# Nanobody designs against a nuclease-like protein from Hyphomicrobiales

Target sequence: MILAAFLALLLATPAAAQERIHALDGDTIAVGRERIRIIGLDAPETFDARCPAEKRLGDRATAAMRQMVAQGVSIERAGAKDRYRRTLARVHFRGRDVADIMIERGLAMPYDCLAGYCPRRIDWCAKLGG

Starting nanobody, numbered sequentially along the chain: EVQLVESGGGLVQAGGSLRLSCAASGSISSIGIRGWYRQAPGKQRVVVASIFGDGSTYYSNSVKGRFTISRDNAKNTVYLQMNSLKPEDTAVYYCWLFSGDGQDYWGQGTQVTVSS

The two are predicted to dock like this:
């Protein structure tokens, strides 16, 4: 009588436990169908850039966000959405606020709403002289 | 071809001052950002200060109130006045120019060492 040892396949579920996170641009990420606007920064546009300097800086900002997201981030949702129905959240990379990292790298500027007041978004083309 | 040449680095005691200069040679069609980055040993290169094409400035929180960036467009030169220097300001300082065409230019770096 040959005992067939059933190899119990350990179904690894680590990928099933993690929703896919994608960088959409330098200040926006997606978690599945949820779009998240990252609090604390304003990054140059990439797809909606209005001048060459904005597009190139925006592409670099997007690439940097993509690299951090690929290595793993944690998301602290604020419990509110913006006018475009994006979830407002802080995002952390290895214990650091991603907004701070992006600003230190010269890929974004600080953008904070204080007591419900939000400043005007940066006109990147005017700021870059273009 | 554009080259950036930094000067003004060196050794200084804590509380002291230094002024860095960065002269651009060659012709640049448009300037989007000029700035200074620094890299301490074993750390990433990070922004210290920037001056944008519109003349507005940015300072990292660690240097705000102590450092001043300025420019002389006639000389194609950007300056970093560094006051109240601390040992944690010790790093290689790099001049950076980002053109309106999206081209990067970097200087070779100048060492700043602040002794306690």
């Amino acid at each position: 009588m040959i005992l067939a040892a059933f190899l119990a396949l350990l179904l690894a579920t680590p990928a099933a436990a993690q929703e896919r996170i994608h960088a959409l641009d330098g200040d926006t990420i997606a978690v599945g169908r949820e779009r998240i606007r990252i609090i604390g920064l304003d990054a140059p546009e990439t797809f909606d850039a209005r001048c060459p300097a904005e597009k190139r800086l925006g592409d670099r900002a997007t690439a940097a966000m993509r690299q951090m997201v690929a290595q793993g981030v944690s998301i602290e949702r604020a419990g509110a959405k913006d006018r475009y129905r994006r979830t407002l959240a802080r995002v952390h990379f290895r214990g650091r606020d991603v907004a701070d990292i992006m600003i230190e790298r010269g890929l974004a500027m600080p953008y904070d709403c204080l007591a419900g007041y939000c400043p005007r978004r940066i006109d990147w083309c005017a700021k870059l002289g273009g | 071809e554009v080259q950036l040449v930094e000067s003004g680095g060196g050794l200084v005691q804590a509380g002291g001052s230094l002024r860095l200069s960065c002269a651009a040679s060659g012709s640049i069609s448009s300037i989007g950002i000029r700035g200074w980055y620094r890299q301490a040993p074993g750390k990433q290169r990070v922004v210290v200060a920037s001056i944008f094409g519109d003349g507005s400035t940015y300072y990292s929180n660690s240097v705000k109130g102590r450092f001043t960036i300025s420019r002389d467009n006639a000389k194609n030169t950007v300056y970093l006045q560094m006051n109240s220097l601390k040992p944690e300001d010790t790093a290689v300082y790099y001049c950076w120019l980002f053109s309106g065409d999206g081209q990067d230019y970097w200087g070779q770096g100048t060492q700043v060492t602040v002794s306690s």

All structures and effects described here are computed predictions for the binding interface, and none has been measured.

## 1. F52L

The first design carries F52L in the nanobody's CDR2, where Phe52 rests against the target's Met109 and Lys127. Predicted binding is greatly reduced, and the starting design is kept.

The mutant cannot be placed reliably on the target. Leucine is still hydrophobic, but it is smaller and lacks a flat ring. An aromatic face probably suits the flexible methionine and the long aliphatic stem of the lysine better.

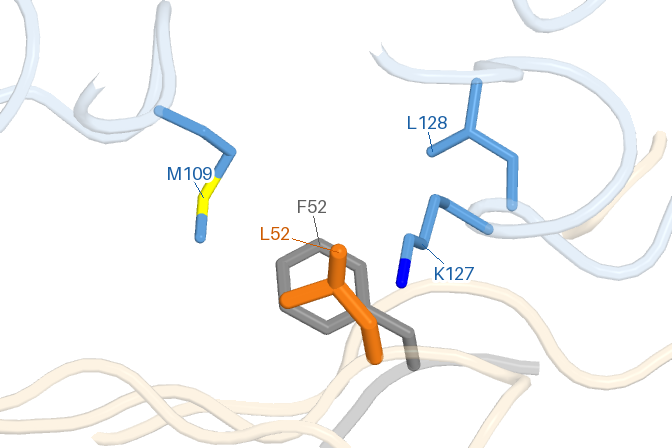
F52L beside target Met109, Lys127 and Leu128, with the old side chain in gray, the new one in orange and the target's residues in blue. Each close-up shows one of several predicted models, with close polar atoms joined by dashes; the description keeps to bonds found in a majority of the models.

## 2. I31R

I31R changes CDR1 of the starting design, at an isoleucine that only grazes the target's Leu128. The mutation is expected to reduce affinity sharply and is dropped.

No dependable bound arrangement emerges, and losing so light a contact hardly explains that. Ile31 may help support its own loop, or a long, positively charged arginine may fit poorly beside the hydrophobic Leu128.

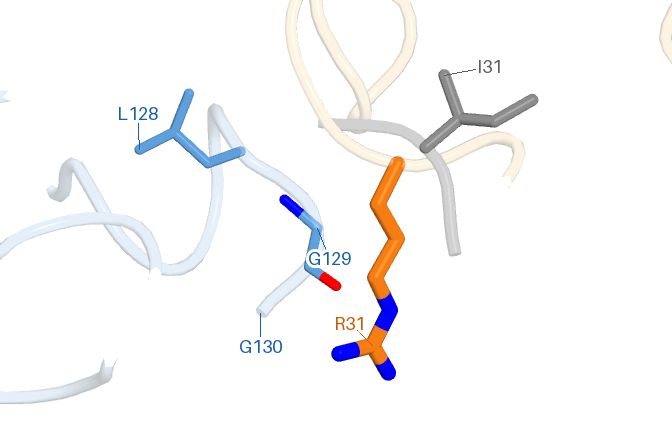
I31R with target Leu128, Gly129 and Gly130.

## 3. G32D, I33F and Y58E

This design combines G32D and I33F in CDR1 with Y58E in CDR2. Gly32 brushes the target's Lys127 and Leu128, Ile33 leans on Leu128, and Tyr58 covers a hydrophobic patch made of Ile103, Met109 and Pro110. Predicted binding falls far below that of the starting design, which stays in place.

The model finds no convincing complex, and the loss cannot be assigned to one mutation. Glutamate would put a charge on a nonpolar patch, while aspartate and phenylalanine could crowd the space around Leu128.

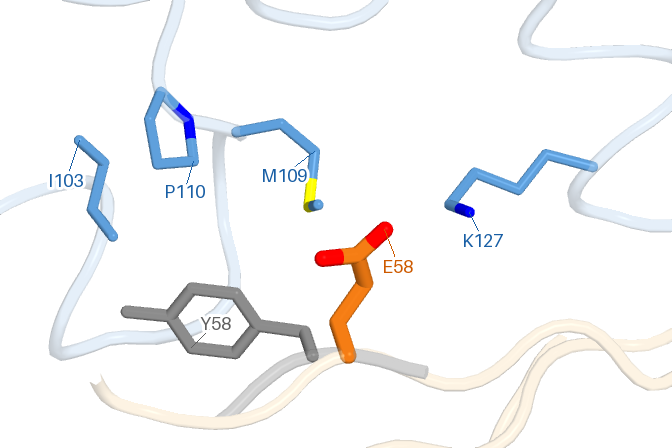
Y58E with target Ile103, Met109, Pro110 and Lys127.

## 4. G32T and S56G

G32T adds a branched side chain where CDR1 skims the target's Lys127 and Leu128. S56G removes the CDR2 serine that hydrogen bonds to Lys127. Together they are expected to reduce affinity severely, so neither is retained.

The binding geometry is again unresolved. Threonine may strain a loop shaped around glycine, and Gly56 has no hydroxyl and may loosen CDR2. Either could account for the result.

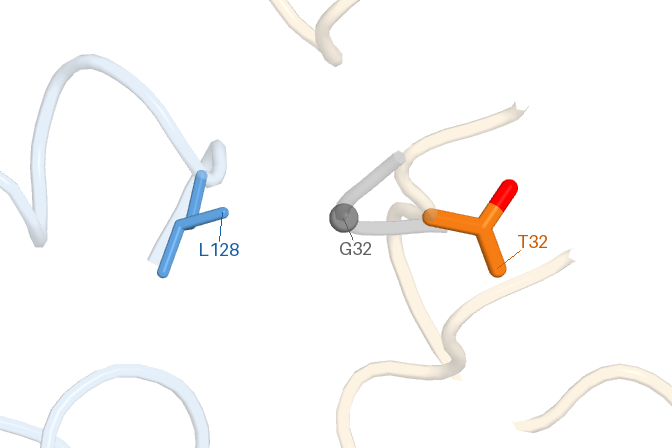
G32T near target Leu128, with the variant laid onto the earlier design's pose.

## 5. I33V

I33V takes one carbon off the CDR1 side chain that leans on the target's Leu128. This is expected to enhance affinity, and the mutant becomes the best design so far.

Val33 still meets Leu128. The nanobody's Phe98 now reaches that leucine too, and its Val47 touches the target's Gly106. Meanwhile, nanobody Tyr37 loses its hydrogen bond to the backbone of target Arg105, and Asp54 its packing against target Lys127. The smaller side chain may let its neighbors settle around Leu128 in this design, though the mixed changes give no firm explanation.

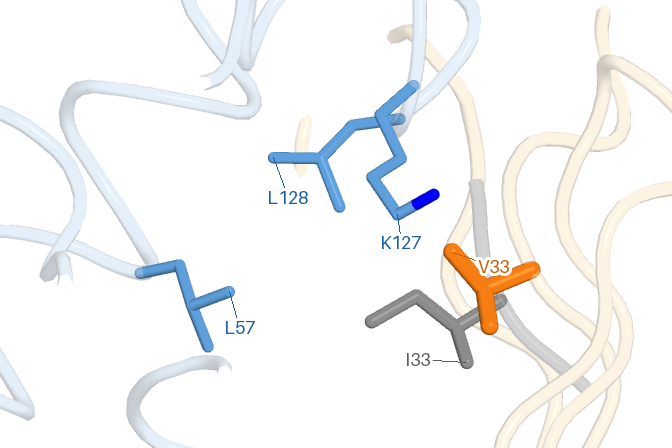
I33V with target Leu57, Lys127 and Leu128.

## 6. D101T

D101T alters CDR3 at an aspartate that, in the Val33 design, makes only glancing contact with the target's Pro52. Predicted binding is improved, and Thr101 is carried forward along with Val33.

The threonine lightly touches both Pro52 and Ala53 of the target, while nanobody Val47 loses its contact with Gly106. These small shifts explain little. A neutral side chain may simply be easier to place beside nonpolar residues than a carboxylate, which prefers to stay hydrated.

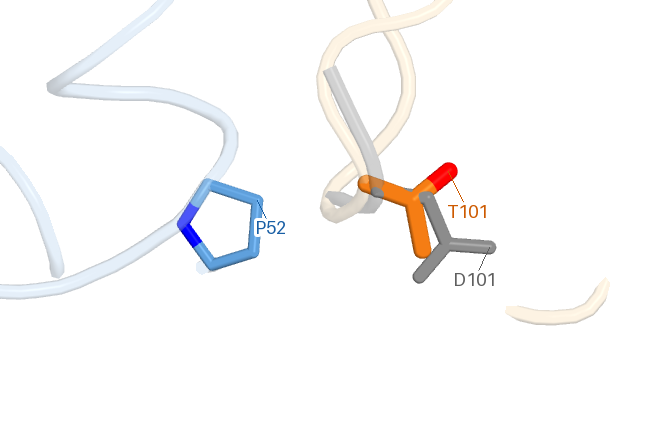
D101T next to target Pro52.

## 7. D54T

D54T replaces a CDR2 aspartate that, in the best design so far, lies against the target's Lys127 and forms a salt bridge with it. A large drop in affinity is predicted, and Asp54 stays.

The mutant has no well-defined position on the target. Threonine lacks the negative charge that complements the lysine. Aspartate also suits tight turns, so the mutation may disturb the shape of CDR2.

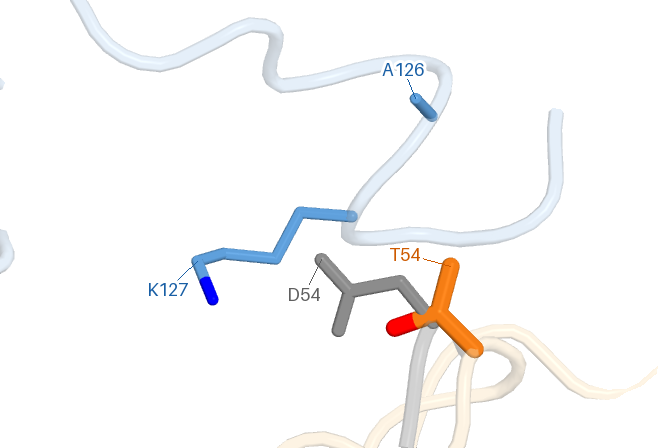
D54T with target Ala126 and Lys127.

## 8. G100N

In CDR3, G100N adds an amide side chain where glycine sits loosely by the target's Ala53, Leu128, Gly129 and Gly130. Predicted binding is reduced relative to the best design so far, so the mutation is set aside.

Asn100 presses against Ala53 and hydrogen bonds to the Leu128 backbone. Elsewhere, nanobody Tyr37 gains packing and a hydrogen bond with target Arg105, while Gln44 loses its bond to that arginine. Val33 loses contact with Leu128, and Asp54 exchanges its salt bridge to Lys127 for a backbone hydrogen bond. Asparagine may be slightly too large here, forming its contacts at the expense of the surrounding fit.

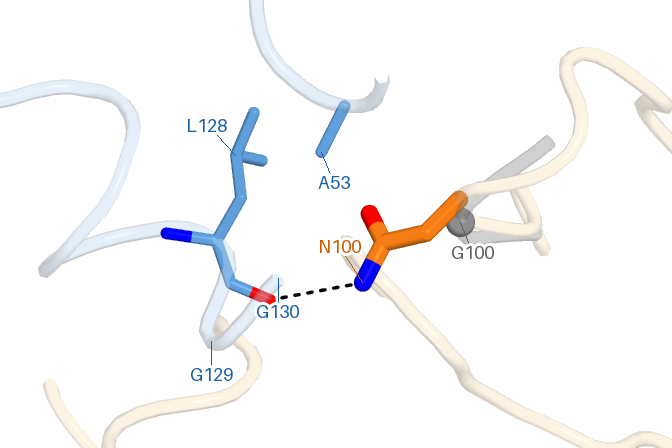
G100N with target Ala53, Leu128, Gly129 and Gly130, showing the old binder laid onto the new pose.

## 9. D54S

D54S puts a small, unbranched hydroxyl side chain in place of the CDR2 aspartate paired with the target's Lys127. It is expected to reduce affinity greatly, and the best design so far stands.

As with threonine, no trustworthy complex is obtained. Branching alone is therefore unlikely to be the problem. Both results point to something aspartate supplies, perhaps its charge or its support for the turn.

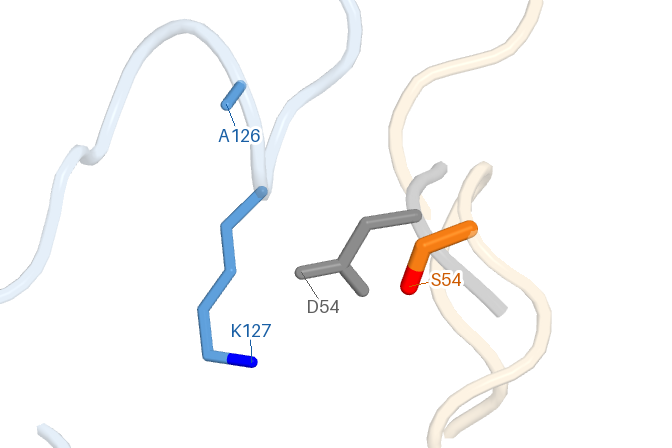
D54S with target Ala126 and Lys127, the variant laid onto the earlier design's pose.

## 10. G102S

G102S gives a side chain to a CDR3 glycine whose backbone hydrogen bonds to the target's Arg56. Predicted binding is essentially unchanged, and Gly102 is kept.

Ser102 preserves the bond, which makes sense for a main-chain contact. The nanobody gains backbone-mediated hydrogen bonds from Ser99 to Arg56, Tyr37 to Arg105 and Asp54 to Lys127. It loses the Val33 contact with Leu128, the Gln44 bond to Arg105 and the Asp54 salt bridge. These changes appear to cancel out.

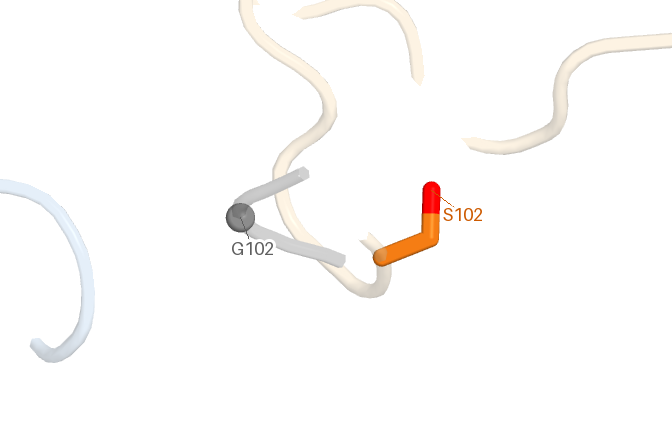
G102S with the old binder laid onto the new pose and no target residue close enough to be drawn.

## 11. G53Y and G100S

This design replaces two glycines. In CDR2, Gly53 shares a backbone-to-backbone hydrogen bond with the target's Lys127, and in CDR3, Gly100 lies lightly against Ala53 and the target's last residues, Leu128 to Gly130. The pair is expected to enhance affinity and joins Val33 and Thr101 in the best design so far.

Tyr53 keeps the backbone bond and adds contacts with Leu128 and Gly129. Ser100 touches Gly129 and hydrogen bonds to the backbones of Leu128 and Gly129. Nanobody Phe52 now reaches Leu128 as well.

The two loops seem to hold the target's C-terminal end between them, and serine may fit where the larger asparagine did not, though neither mutation is tested alone. The Asp54 salt bridge disappears, which suggests that the aspartate's value goes beyond that ion pair.

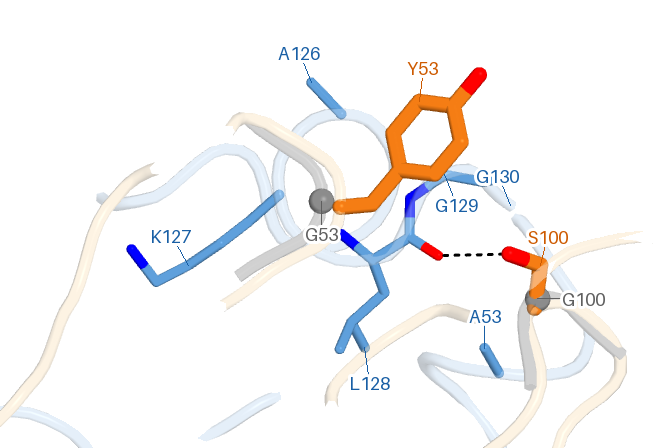
G100S and G53Y with target Ala53, Ala126, Lys127, Leu128, Gly129 and Gly130.

## 12. Y53N

Y53N swaps an amide for the CDR2 ring that lies over the target's Leu128 and Gly129, at the position whose backbone bonds to Lys127. Predicted binding is reduced, and Tyr53 is retained.

Asn53 keeps the backbone bond and touches the same residues, so the identity of the partners does not explain the loss. The broad tyrosine ring probably covers them more fully than a small polar group can. This comparison supports a contribution from Tyr53 itself.

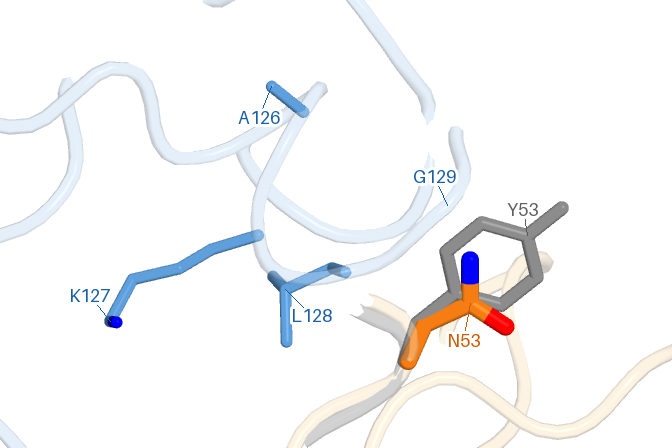
Y53N with target Ala126, Lys127, Leu128 and Gly129.

## 13. T101I

T101I makes CDR3 more hydrophobic where threonine just reaches the target's Pro52 and Ala53. No appreciable change in affinity is expected, and Thr101 stays.

Ile101 makes the same faint contacts. With threonine and isoleucine about equal, the earlier predicted gain here more likely comes from removing aspartate than from any specific interaction of threonine.

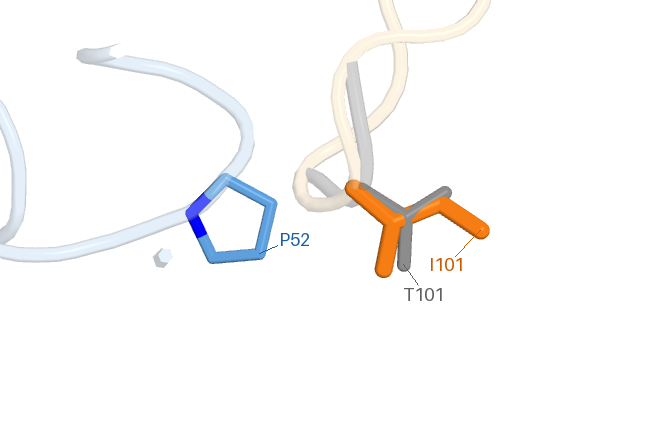
T101I next to target Pro52.

## 14. V33I, Y58F and W96S

V33I restores the original CDR1 residue where valine meets the target's Leu128. Y58F removes the hydroxyl from the CDR2 ring covering target Ile103, Met109 and Pro110. W96S shrinks a tryptophan at the base of CDR3 that has no persistent contact with the target. Predicted binding is improved, and all three mutations enter the best design so far.

Ile33 and Phe58 keep their predecessors' partners, and Ser96 makes no lasting target contact either. Nanobody Asp54 regains a backbone bond to Lys127, while Gln44 parts from Arg105, Phe52 from Leu128 and Phe98 from Ala53.

Phenylalanine may better match the nonpolar patch, and removing the tryptophan may give nearby side chains room, but no single mutation can take the credit. The return of isoleucine suggests that valine's earlier advantage may depend on its surroundings.

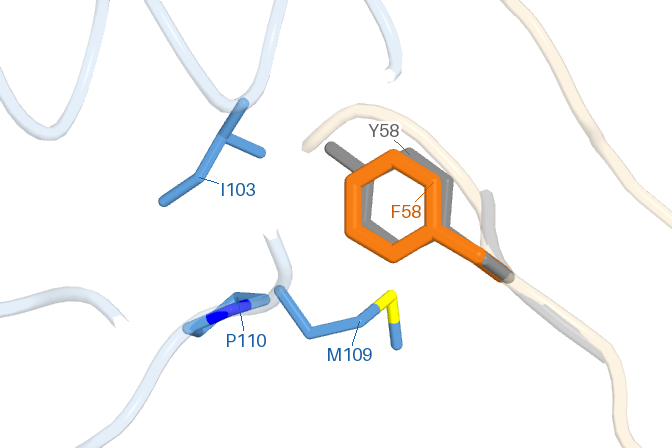
Y58F with target Ile103, Met109 and Pro110.

## 15. G32S and Y53T

G32S adds a hydroxyl where CDR1 passes close to the target's Lys127 and Leu128. Y53T replaces the CDR2 tyrosine that covers Leu128 and Gly129 and bonds to Lys127 through its backbone. The combination is expected to reduce affinity and is not adopted.

Ser32 and Thr53 both touch Leu128 and hydrogen bond to its backbone, and Thr53 keeps the contacts with Lys127 and Gly129. The added bonds may not make up for the missing ring, in line with Y53N, although Ser32 could also carry a cost.

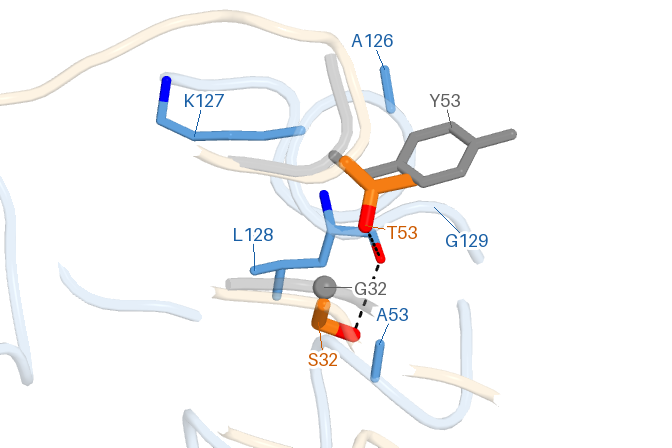
Y53T and G32S with target Ala53, Ala126, Lys127, Leu128 and Gly129.

## The final design

Design 14 is the best overall, with a confidently modelled interface and predicted binding far better than at the start. Its net mutations are G53Y, Y58F, W96S, G100S and D101T.

Final sequence: EVQLVESGGGLVQAGGSLRLSCAASGSISSIGIRGWYRQAPGKQRVVVASIFYDGSTFYSNSVKGRFTISRDNAKNTVYLQMNSLKPEDTAVYYCSLFSSTGQDYWGQGTQVTVSS

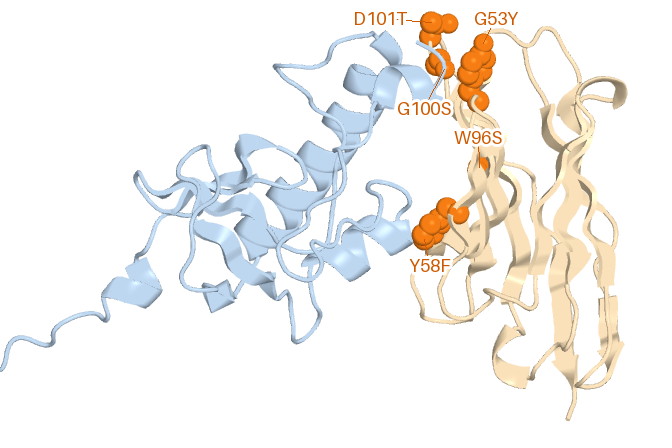
The whole final complex, with the target in pale blue, the binder in pale orange and the side chains that differ from the start as orange spheres.

## What this target wants from a binder

The predictions favor a close fit around the target's C-terminal Lys127, Leu128 and Gly129. On the nanobody, this means aromatic rings at Phe52 and Tyr53, aspartate at 54, and a compact aliphatic residue, isoleucine or valine, at 33. Ser56 hydrogen bonds to Lys127 and Ser100 to the Leu128 backbone, although neither serine is evaluated alone. The neighboring target patch of Ile103, Met109 and Pro110 appears to suit an aromatic residue at nanobody position 58.

On the target helix bearing Arg56, Leu57 and Arg60, the final model uses nanobody Phe98 for packing and Asp104 for salt bridges to both arginines. The backbones of Ser99 and Gly102 also bond to Arg56. In the framework, Val46 and Val47 rest against target Glu104, with Val47 adding a backbone bond. Apart from Gly102, which tolerates serine, these positions are untested. Nearby position 101 is predicted to do better with a neutral side chain than with aspartate.

The predictions argue against shrinking the rings at 52 or 53, replacing Asp54 with serine or threonine, and introducing arginine at 31 or asparagine at 100. Gly32 is safest left alone, since every design that changes it has reduced predicted binding, though always alongside other mutations. Added hydrogen bonds do not reliably raise predicted affinity here, and good coverage of the surface around Leu128 seems the better guide.